A phenylalanine sits among lysines, leucines and an arginine on a helix of the target, the SH3-binding, glutamic acid-rich protein of the mite Dermatophagoides farinae.

Target sequence: MVVKVFISGISASKEVKKHQLRAQFLLDSYKIKYELIDIADPLLESQKEIMLQAAKRRNESMPPQPPQFFNDDQYCGDYEDLENANDNDQLFQFLKLEEDITIENGDGDENDLFNPTGETATKGNLVHF

Starting design: QYYYYYYYNYKYYKQFDRWWDKLFEEFPEYSPLLQRQYDLYKELLEEIDDEEEFKEFIEEIREDLQRKYDDLEKIEEEQQ

Computed backbone of the complex, before any changes:
Amino acid sequence: MVVKVFISGISASKEVKKHQLRAQFLLDSYKIKYELIDIADPLLESQKEIMLQAAKRRNESMPPQPPQFFNDDQYCGDYEDLENANDNDQLFQFLKLEEDITIENGDGDENDLFNPTGETATKGNLVHF
Amino acid sequence: QYYYYYYYNYKYYKQFDRWWDKLFEEFPEYSPLLQRQYDLYKELLEEIDDEEEFKEFIEEIREDLQRKYDDLEKIEEEQQ
């Protein structure tokens, strides 16, 4: 099981480069092992094609934008999905690194009943009051 | 004008370094990670030729560093 992060090294815009740095920071902070797949590397053309076919497009007229996240060959999502997952304490679930999904989160006692409410949060809902 | 431009870049780089110093001090266990991130952000900053774009990117970096700080605090708390 290997998390793969598809990036663009040479031709990425500054915004894309910033997103790639943020993604790497987040994965490294959680000590998640991953491989970087640079889609500008001609030796990785078959991997690039897999990304292009599976990844979502936020704009129909453009190719999928890096970074893109896979676990082996299973598509996880794009940068916005990663940030949303992190904001909701679902980063490991997003990367398909947990087999047991029956649990709520944790040890939150407020959950003995898991939190159907509430925490809508966007970011920071992981912070309870 | 030449000294004016140098002064503004110098000031922003000093501030940039101070922000990163706070992260290194607060999270020394993450120093290798922080060093890689620092080097890459600095490289991106050095590629910017336009003064207005530079100022905008500096502010974006500050916001990103705040998020990194918050992320690392969360991760350390969860690991306790």

That residue is target Phe25, and the 80-residue minibinder lays its second and third helices across it. All structures and binding outcomes here come from computation, not measurement. Each round makes substitutions in the working design, the best binder so far.

## Round 1

Problem: Binder Leu33 touches target Phe25, Asp28 and Ser29, Gln37 meets target Leu21 and Phe25, and Ile75 meets target Ser29 and Tyr30. Does changing leucine 33 to phenylalanine, glutamine 37 to alanine and isoleucine 75 to valine make the binder less effective?

Solution: Yes, predicted binding is far weaker, and no reliable pose emerges. Losing Gln37's hydrogen bond to the target Leu21 backbone may contribute.

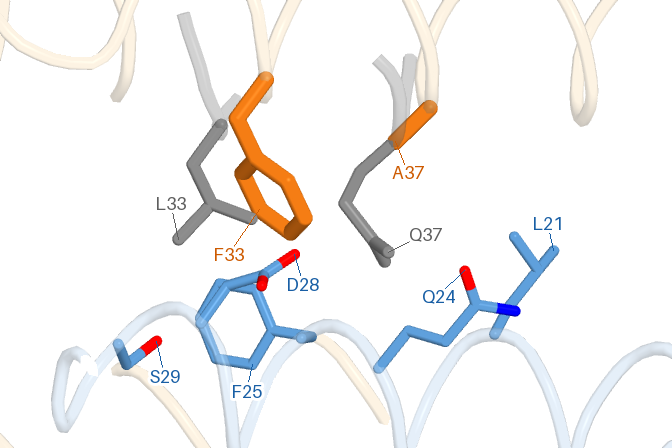
Leucine 33 to phenylalanine and glutamine 37 to alanine, overlaid on the earlier pose near target Phe25, with old side chains gray, new ones orange and target residues blue. Throughout, dashed lines are the polar contacts of just the one model drawn; the text follows the consensus of the predictions, so the two can differ.

## Round 2

Problem: Consider glutamine 37 to tyrosine, facing target Leu21 and Phe25, with tyrosine 69 to lysine, at a third-helix position without steady contact. Do they raise, lower or preserve binding?

Solution: They roughly preserve predicted binding and are not kept. In a shifted pose, Tyr37 adds contacts with target Gln24 and Asp28, perhaps offset by the salt bridges that binder Arg67 and Asp71 lose.

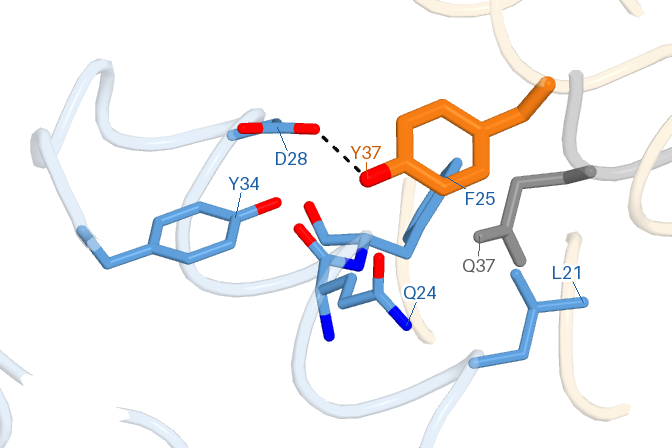
Glutamine 37 to tyrosine, with target Leu21, Gln24, Phe25 and Asp28.

## Round 3

Problem: Binder Tyr30, in a loop, grazes target Ser29, while Gln37 and Leu40 rest against target Leu21. Weaker or stronger: the binder with tyrosine 30 to phenylalanine, glutamine 37 to tyrosine and leucine 40 to phenylalanine?

Solution: Far weaker in the prediction, with no dependable pose. Two new rings on neighboring helical turns may be hard to accommodate.

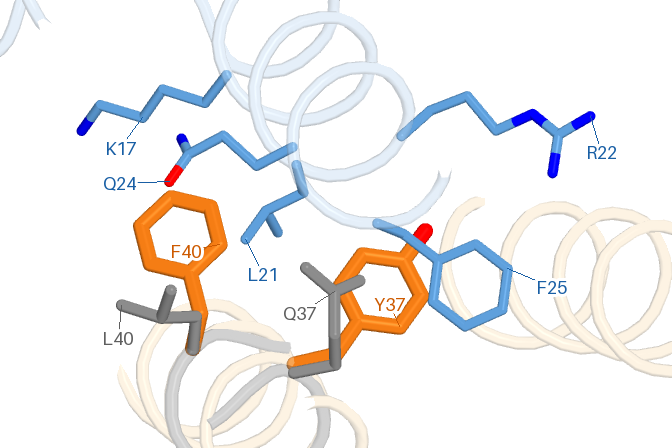
Glutamine 37 to tyrosine and leucine 40 to phenylalanine, overlaid on the earlier pose near target Leu21.

## Round 4

Problem: Binder Gln37 and Leu40 share target Leu21, whereas nearby Glu43 has no steady partner. How would glutamine 37 to tyrosine, leucine 40 to phenylalanine and glutamate 43 to glutamine change the interaction?

Solution: They would be expected to weaken it greatly. The pose is again unresolved, and suspicion falls on the aromatic pair shared with round 3.

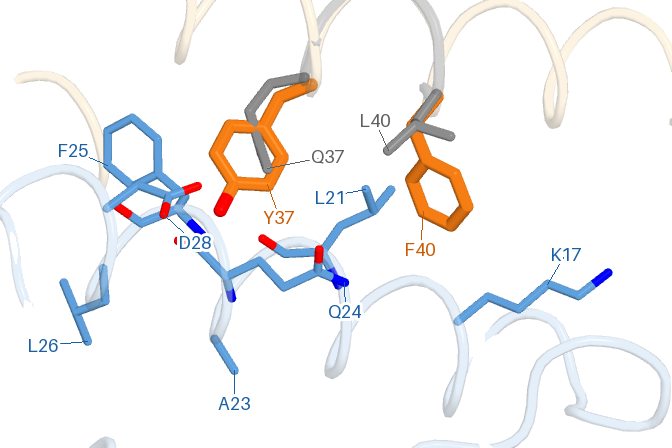
Glutamine 37 to tyrosine and leucine 40 to phenylalanine, superimposed near target Leu21 and Phe25.

## Round 5

Problem: Binder Glu47 forms a salt bridge with target Lys17, and Asp64 brushes target Lys18. Do glutamate 47 to tryptophan and aspartate 64 to leucine render the binder less effective?

Solution: Yes, much less, as modelled. No convincing pose remains, plausibly because hydrophobic groups replace two acids facing a positive patch.

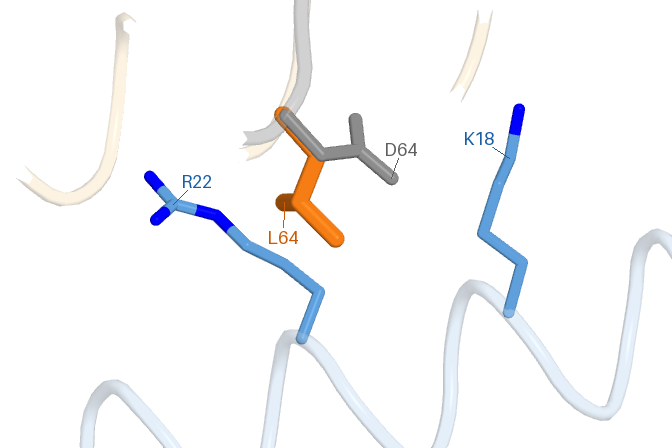
Aspartate 64 to leucine, overlaid on the earlier pose near target Lys18 and Arg22.

## Round 6

Problem: Binder Tyr41 leans on target Leu21, and Arg67 pairs with target Glu83 near target Arg22. Consider tyrosine 41 to arginine with arginine 67 to lysine. Does binding rise, fall or hold?

Solution: Predicted binding falls sharply. The uncertain pose offers no explanation, though Arg41 would bring positive charge toward the target's lysines.

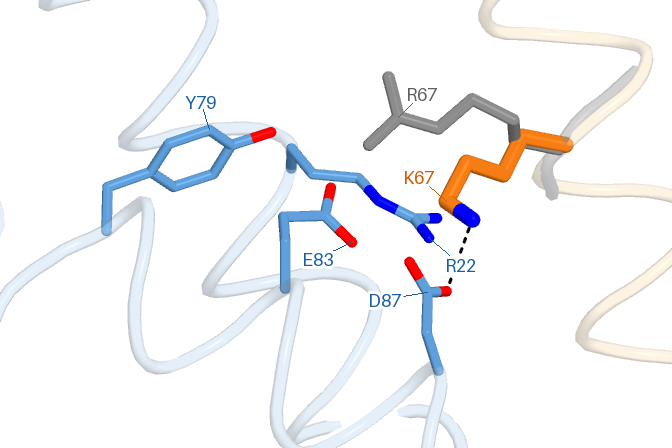
Arginine 67 to lysine, with target Arg22, Tyr79 and Glu83.

## Round 7

Problem: Weaker or stronger: the binder with just glutamine 37 to tyrosine and leucine 40 to phenylalanine, both at positions touching target Leu21?

Solution: Much weaker, by computation, and without a trustworthy pose. The pair alone suffices to harm this working design. Round 2 tolerates Tyr37, which points to Phe40 or to their combined bulk.

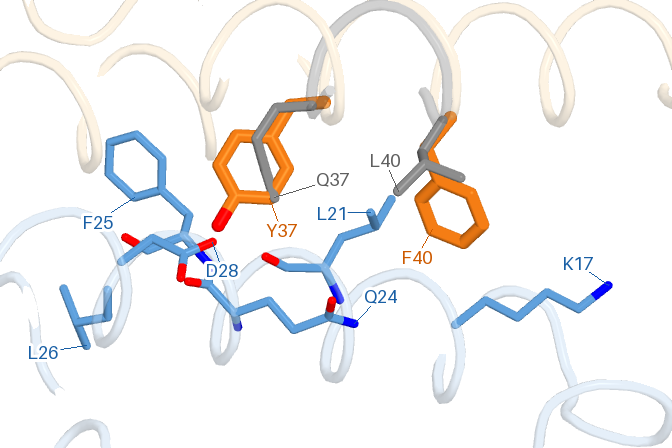
Glutamine 37 to tyrosine and leucine 40 to phenylalanine, superimposed near target Lys17, Leu21 and Phe25.

## Round 8

Problem: On the third helix, Lys68 lies against target Phe25, close to the target's positive Arg22. How would lysine 68 to leucine, with glutamine 37 to tyrosine and leucine 40 to phenylalanine over target Leu21, change the interaction?

Solution: They are predicted to strengthen it, and all three enter the working design. The pose shifts: Leu68 covers target Phe25, Tyr37 meets target Leu21 and Phe25, and Phe40 spans target Lys17, Lys18 and Leu21. Only Leu68 separates this variant from round 7, so it accounts for the reversal. It probably removes charge repulsion while keeping hydrophobic contact, allowing a pose that fits both rings.

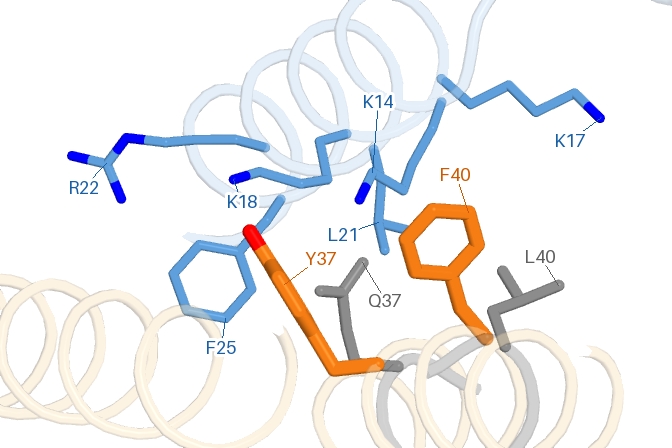
Glutamine 37 to tyrosine and leucine 40 to phenylalanine near target Lys18, Leu21 and Phe25, with the old binder overlaid on the new pose.

## Round 9

Problem: On the first helix, Glu26 has no steady partner, while binder Tyr30 now rests on target Ser29. Do glutamate 26 to asparagine and tyrosine 30 to leucine make the binder less effective?

Solution: Yes, predicted binding weakens. Asn26 only grazes target Val127, and Leu30 scarcely reaches target Ser29, suggesting that the larger ring fills this edge better.

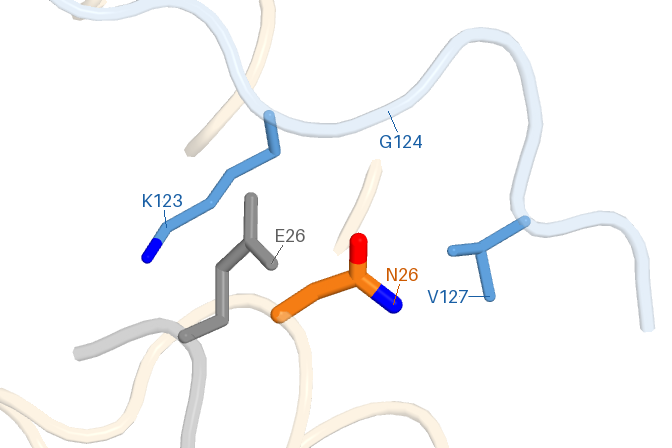
Glutamate 26 to asparagine, with target Lys123, Gly124 and Val127.

## Round 10

Problem: Binder Lys22 lacks steady contact, Arg36 touches target Leu21, and Ile75 touches target Ser29 and Tyr30. Consider lysine 22 to glutamate, arginine 36 to lysine and isoleucine 75 to valine. Do they raise, lower or preserve binding?

Solution: They lower computed binding. Val75 keeps both partners, but Lys36 merely skims target Gln24 and Asp28. A shifted pose takes Phe40 off target Lys17 and Lys18, possibly explaining the loss.

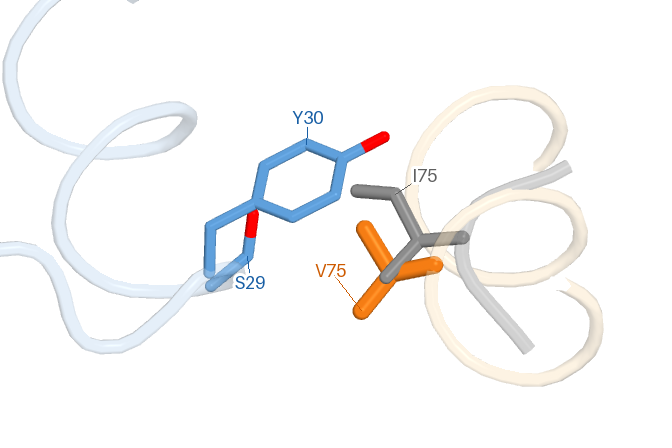
Isoleucine 75 to valine, with target Ser29 and Tyr30.

## Round 11

Problem: Along the third helix, Asp64 pairs with target Lys18, Asp71 engages target Arg22, Leu26 and Asn86, and Glu78 hydrogen-bonds to target Tyr30. Weaker or stronger: the binder with aspartate 64 to glutamine, aspartate 71 to tyrosine and glutamate 78 to glutamine?

Solution: Far weaker, as predicted binding goes, and no credible pose survives. Removing the acids behind two salt bridges is a likely cause.

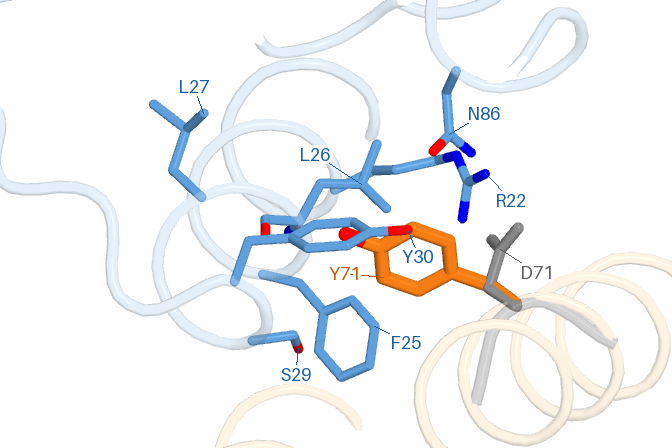
Aspartate 71 to tyrosine, overlaid on the earlier pose near target Arg22, Leu26 and Asn86.

## Round 12

Problem: Binder Asp71 sits among target Arg22, Leu26 and Asn86, and Glu78 lies near the target's negative Asp89. How would aspartate 71 to glutamate and glutamate 78 to lysine change the interaction?

Solution: They would weaken the modelled interaction. Lys78 gains a salt bridge to target Asp89 but loses the bond to target Tyr30. Glu71 keeps its polar partners but leaves target Leu26. Close fit may matter more here than an extra charge pair.

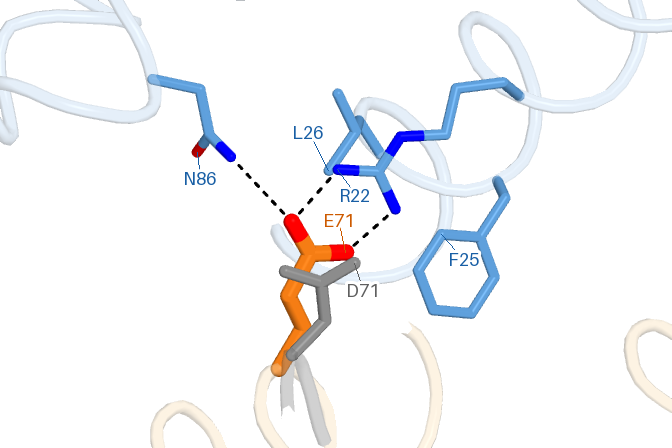
Aspartate 71 to glutamate, with target Arg22, Leu26 and Asn86.

## Round 13

Problem: Binder Trp19 touches target Phe129, Tyr69 touches target Val127, and Ile75 meets target Ser29 and Tyr30. Do tryptophan 19 to valine, tyrosine 69 to isoleucine and isoleucine 75 to valine leave the binder less effective?

Solution: Yes, according to the prediction. Both valines retain their partners, but Ile69 hardly reaches target Val127. The smaller side chains probably bury less surface.

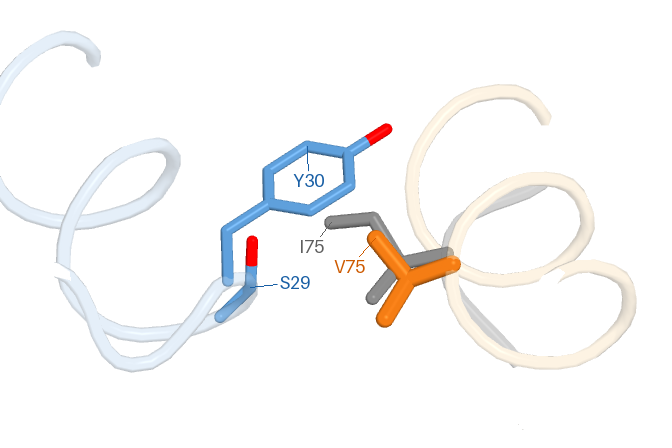
Isoleucine 75 to valine, beside target Ser29 and Tyr30.

## Round 14

Problem: Binder Leu33 rests on target Phe25 and Asp28, and Phe57, on the third helix, lies against target Lys14. Consider leucine 33 to asparagine with phenylalanine 57 to glutamate. Does binding rise, fall or hold?

Solution: Predicted binding rises greatly, and both substitutions join the working design. Asn33 stays against target Phe25 and hydrogen-bonds to target Ser29, while Glu57 forms salt bridges with target Lys14 and Lys18. Binder Arg36 and Arg67 regain bridges to target Asp28 and Glu83, respectively. Polar groups seem to suit these polar surroundings, though neither substitution is tested alone.

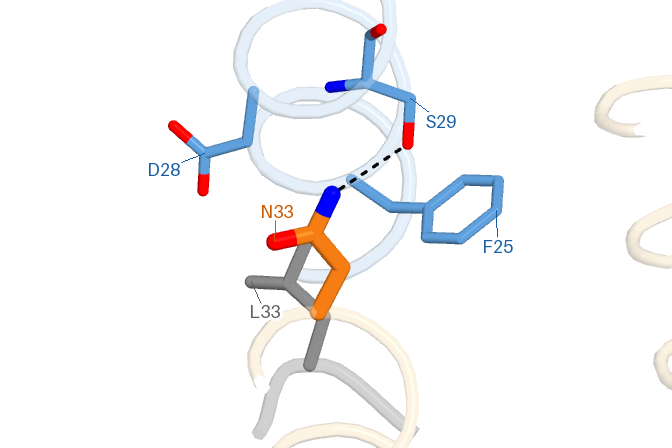
Leucine 33 to asparagine, with target Phe25, Asp28 and Ser29.

## Round 15

Problem: Binder Glu57 bridges target Lys14 and Lys18, Leu65 touches target Phe129, and Leu68 touches target Phe25. Weaker or stronger: the binder with glutamate 57 to lysine, leucine 65 to isoleucine and leucine 68 to valine?

Solution: Neither; computed binding is about level, so the working design stands. Ile65 and Val68 keep their partners. Lys57 has none, and Asn33 loses its hydrogen bond, so those polar links may be dispensable, or offset by gains such as Glu47 pairing with target Lys14.

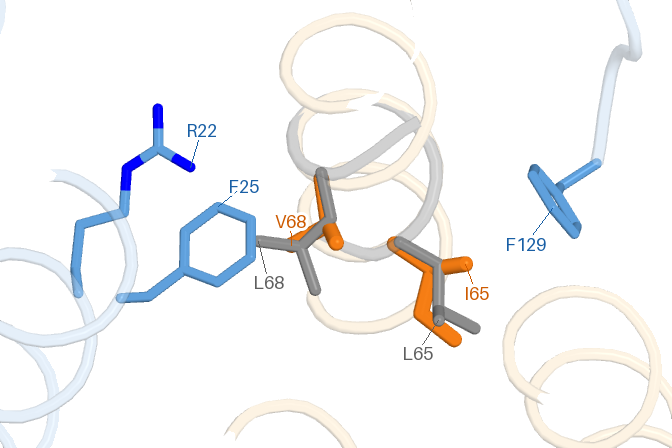
Leucine 68 to valine and leucine 65 to isoleucine, with target Arg22, Phe25 and Phe129.

## Round 16

Problem: Binder Asp71 still engages target Arg22, Leu26 and Asn86, and Glu78 bonds to target Tyr30. How would aspartate 71 to valine and glutamate 78 to phenylalanine change the interaction?

Solution: They are predicted to weaken it severely. Phe78 settles against target Tyr30, but Val71 only brushes target Leu26 and Asn86. The new packing apparently cannot replace the lost salt bridge and hydrogen bonds.

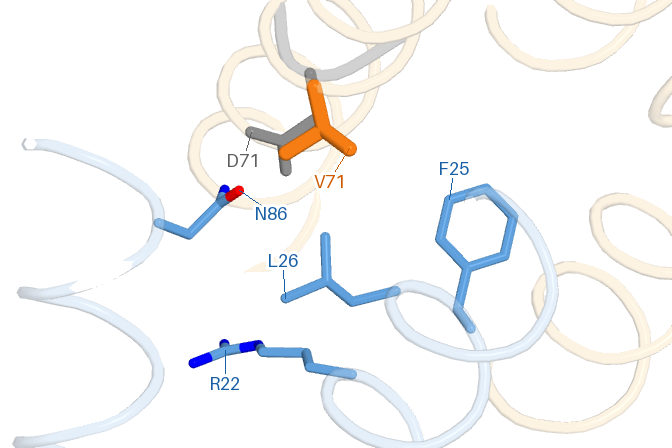
Aspartate 71 to valine, with target Arg22, Leu26 and Asn86.

## The design and its interface

The best design comes from round 14 and is predicted to bind far better than the start. It carries leucine 33 to asparagine, glutamine 37 to tyrosine, leucine 40 to phenylalanine, phenylalanine 57 to glutamate and lysine 68 to leucine.

Final sequence: QYYYYYYYNYKYYKQFDRWWDKLFEEFPEYSPNLQRYYDFYKELLEEIDDEEEFKEEIEEIREDLQRLYDDLEKIEEEQQ

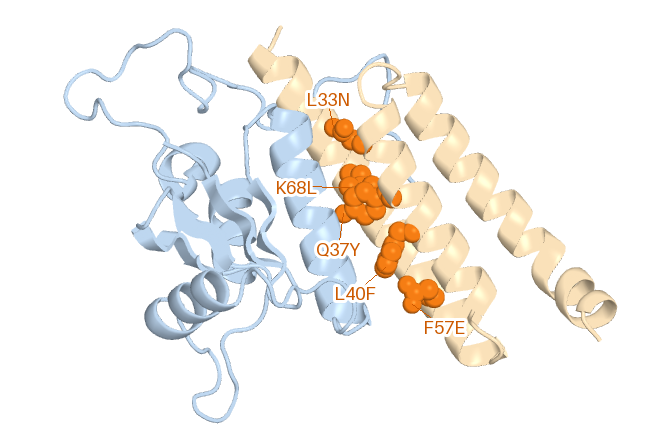
The final complex, with the target pale blue, the binder pale orange and the substituted side chains as orange spheres.

The predictions favor a hydrophobic center over target Leu21 and Phe25, built from binder Tyr37, Phe40, Leu68 and Leu72. The two rings are tolerated together only once Lys68 gives way to a nonpolar side chain. At the edges, they favor keeping large side chains: binder Trp19 and Tyr69 against the target's tail, and binder Tyr30 and Ile75 near target Ser29.

Around the center, the predictions favor matched polar groups: a short acid at binder position 71 for target Arg22 and Asn86, Glu78 for target Tyr30, Asn33 beside target Ser29, Arg36 and Arg67 for target Asp28 and Glu83, and acids facing the target's lysines, although position 57 need not supply one. Most of these preferences are inferred from grouped substitutions. The predictions disfavor lysine at binder position 68 alongside the two rings, trimming the edge contacts, and trading interface acids for hydrophobic side chains.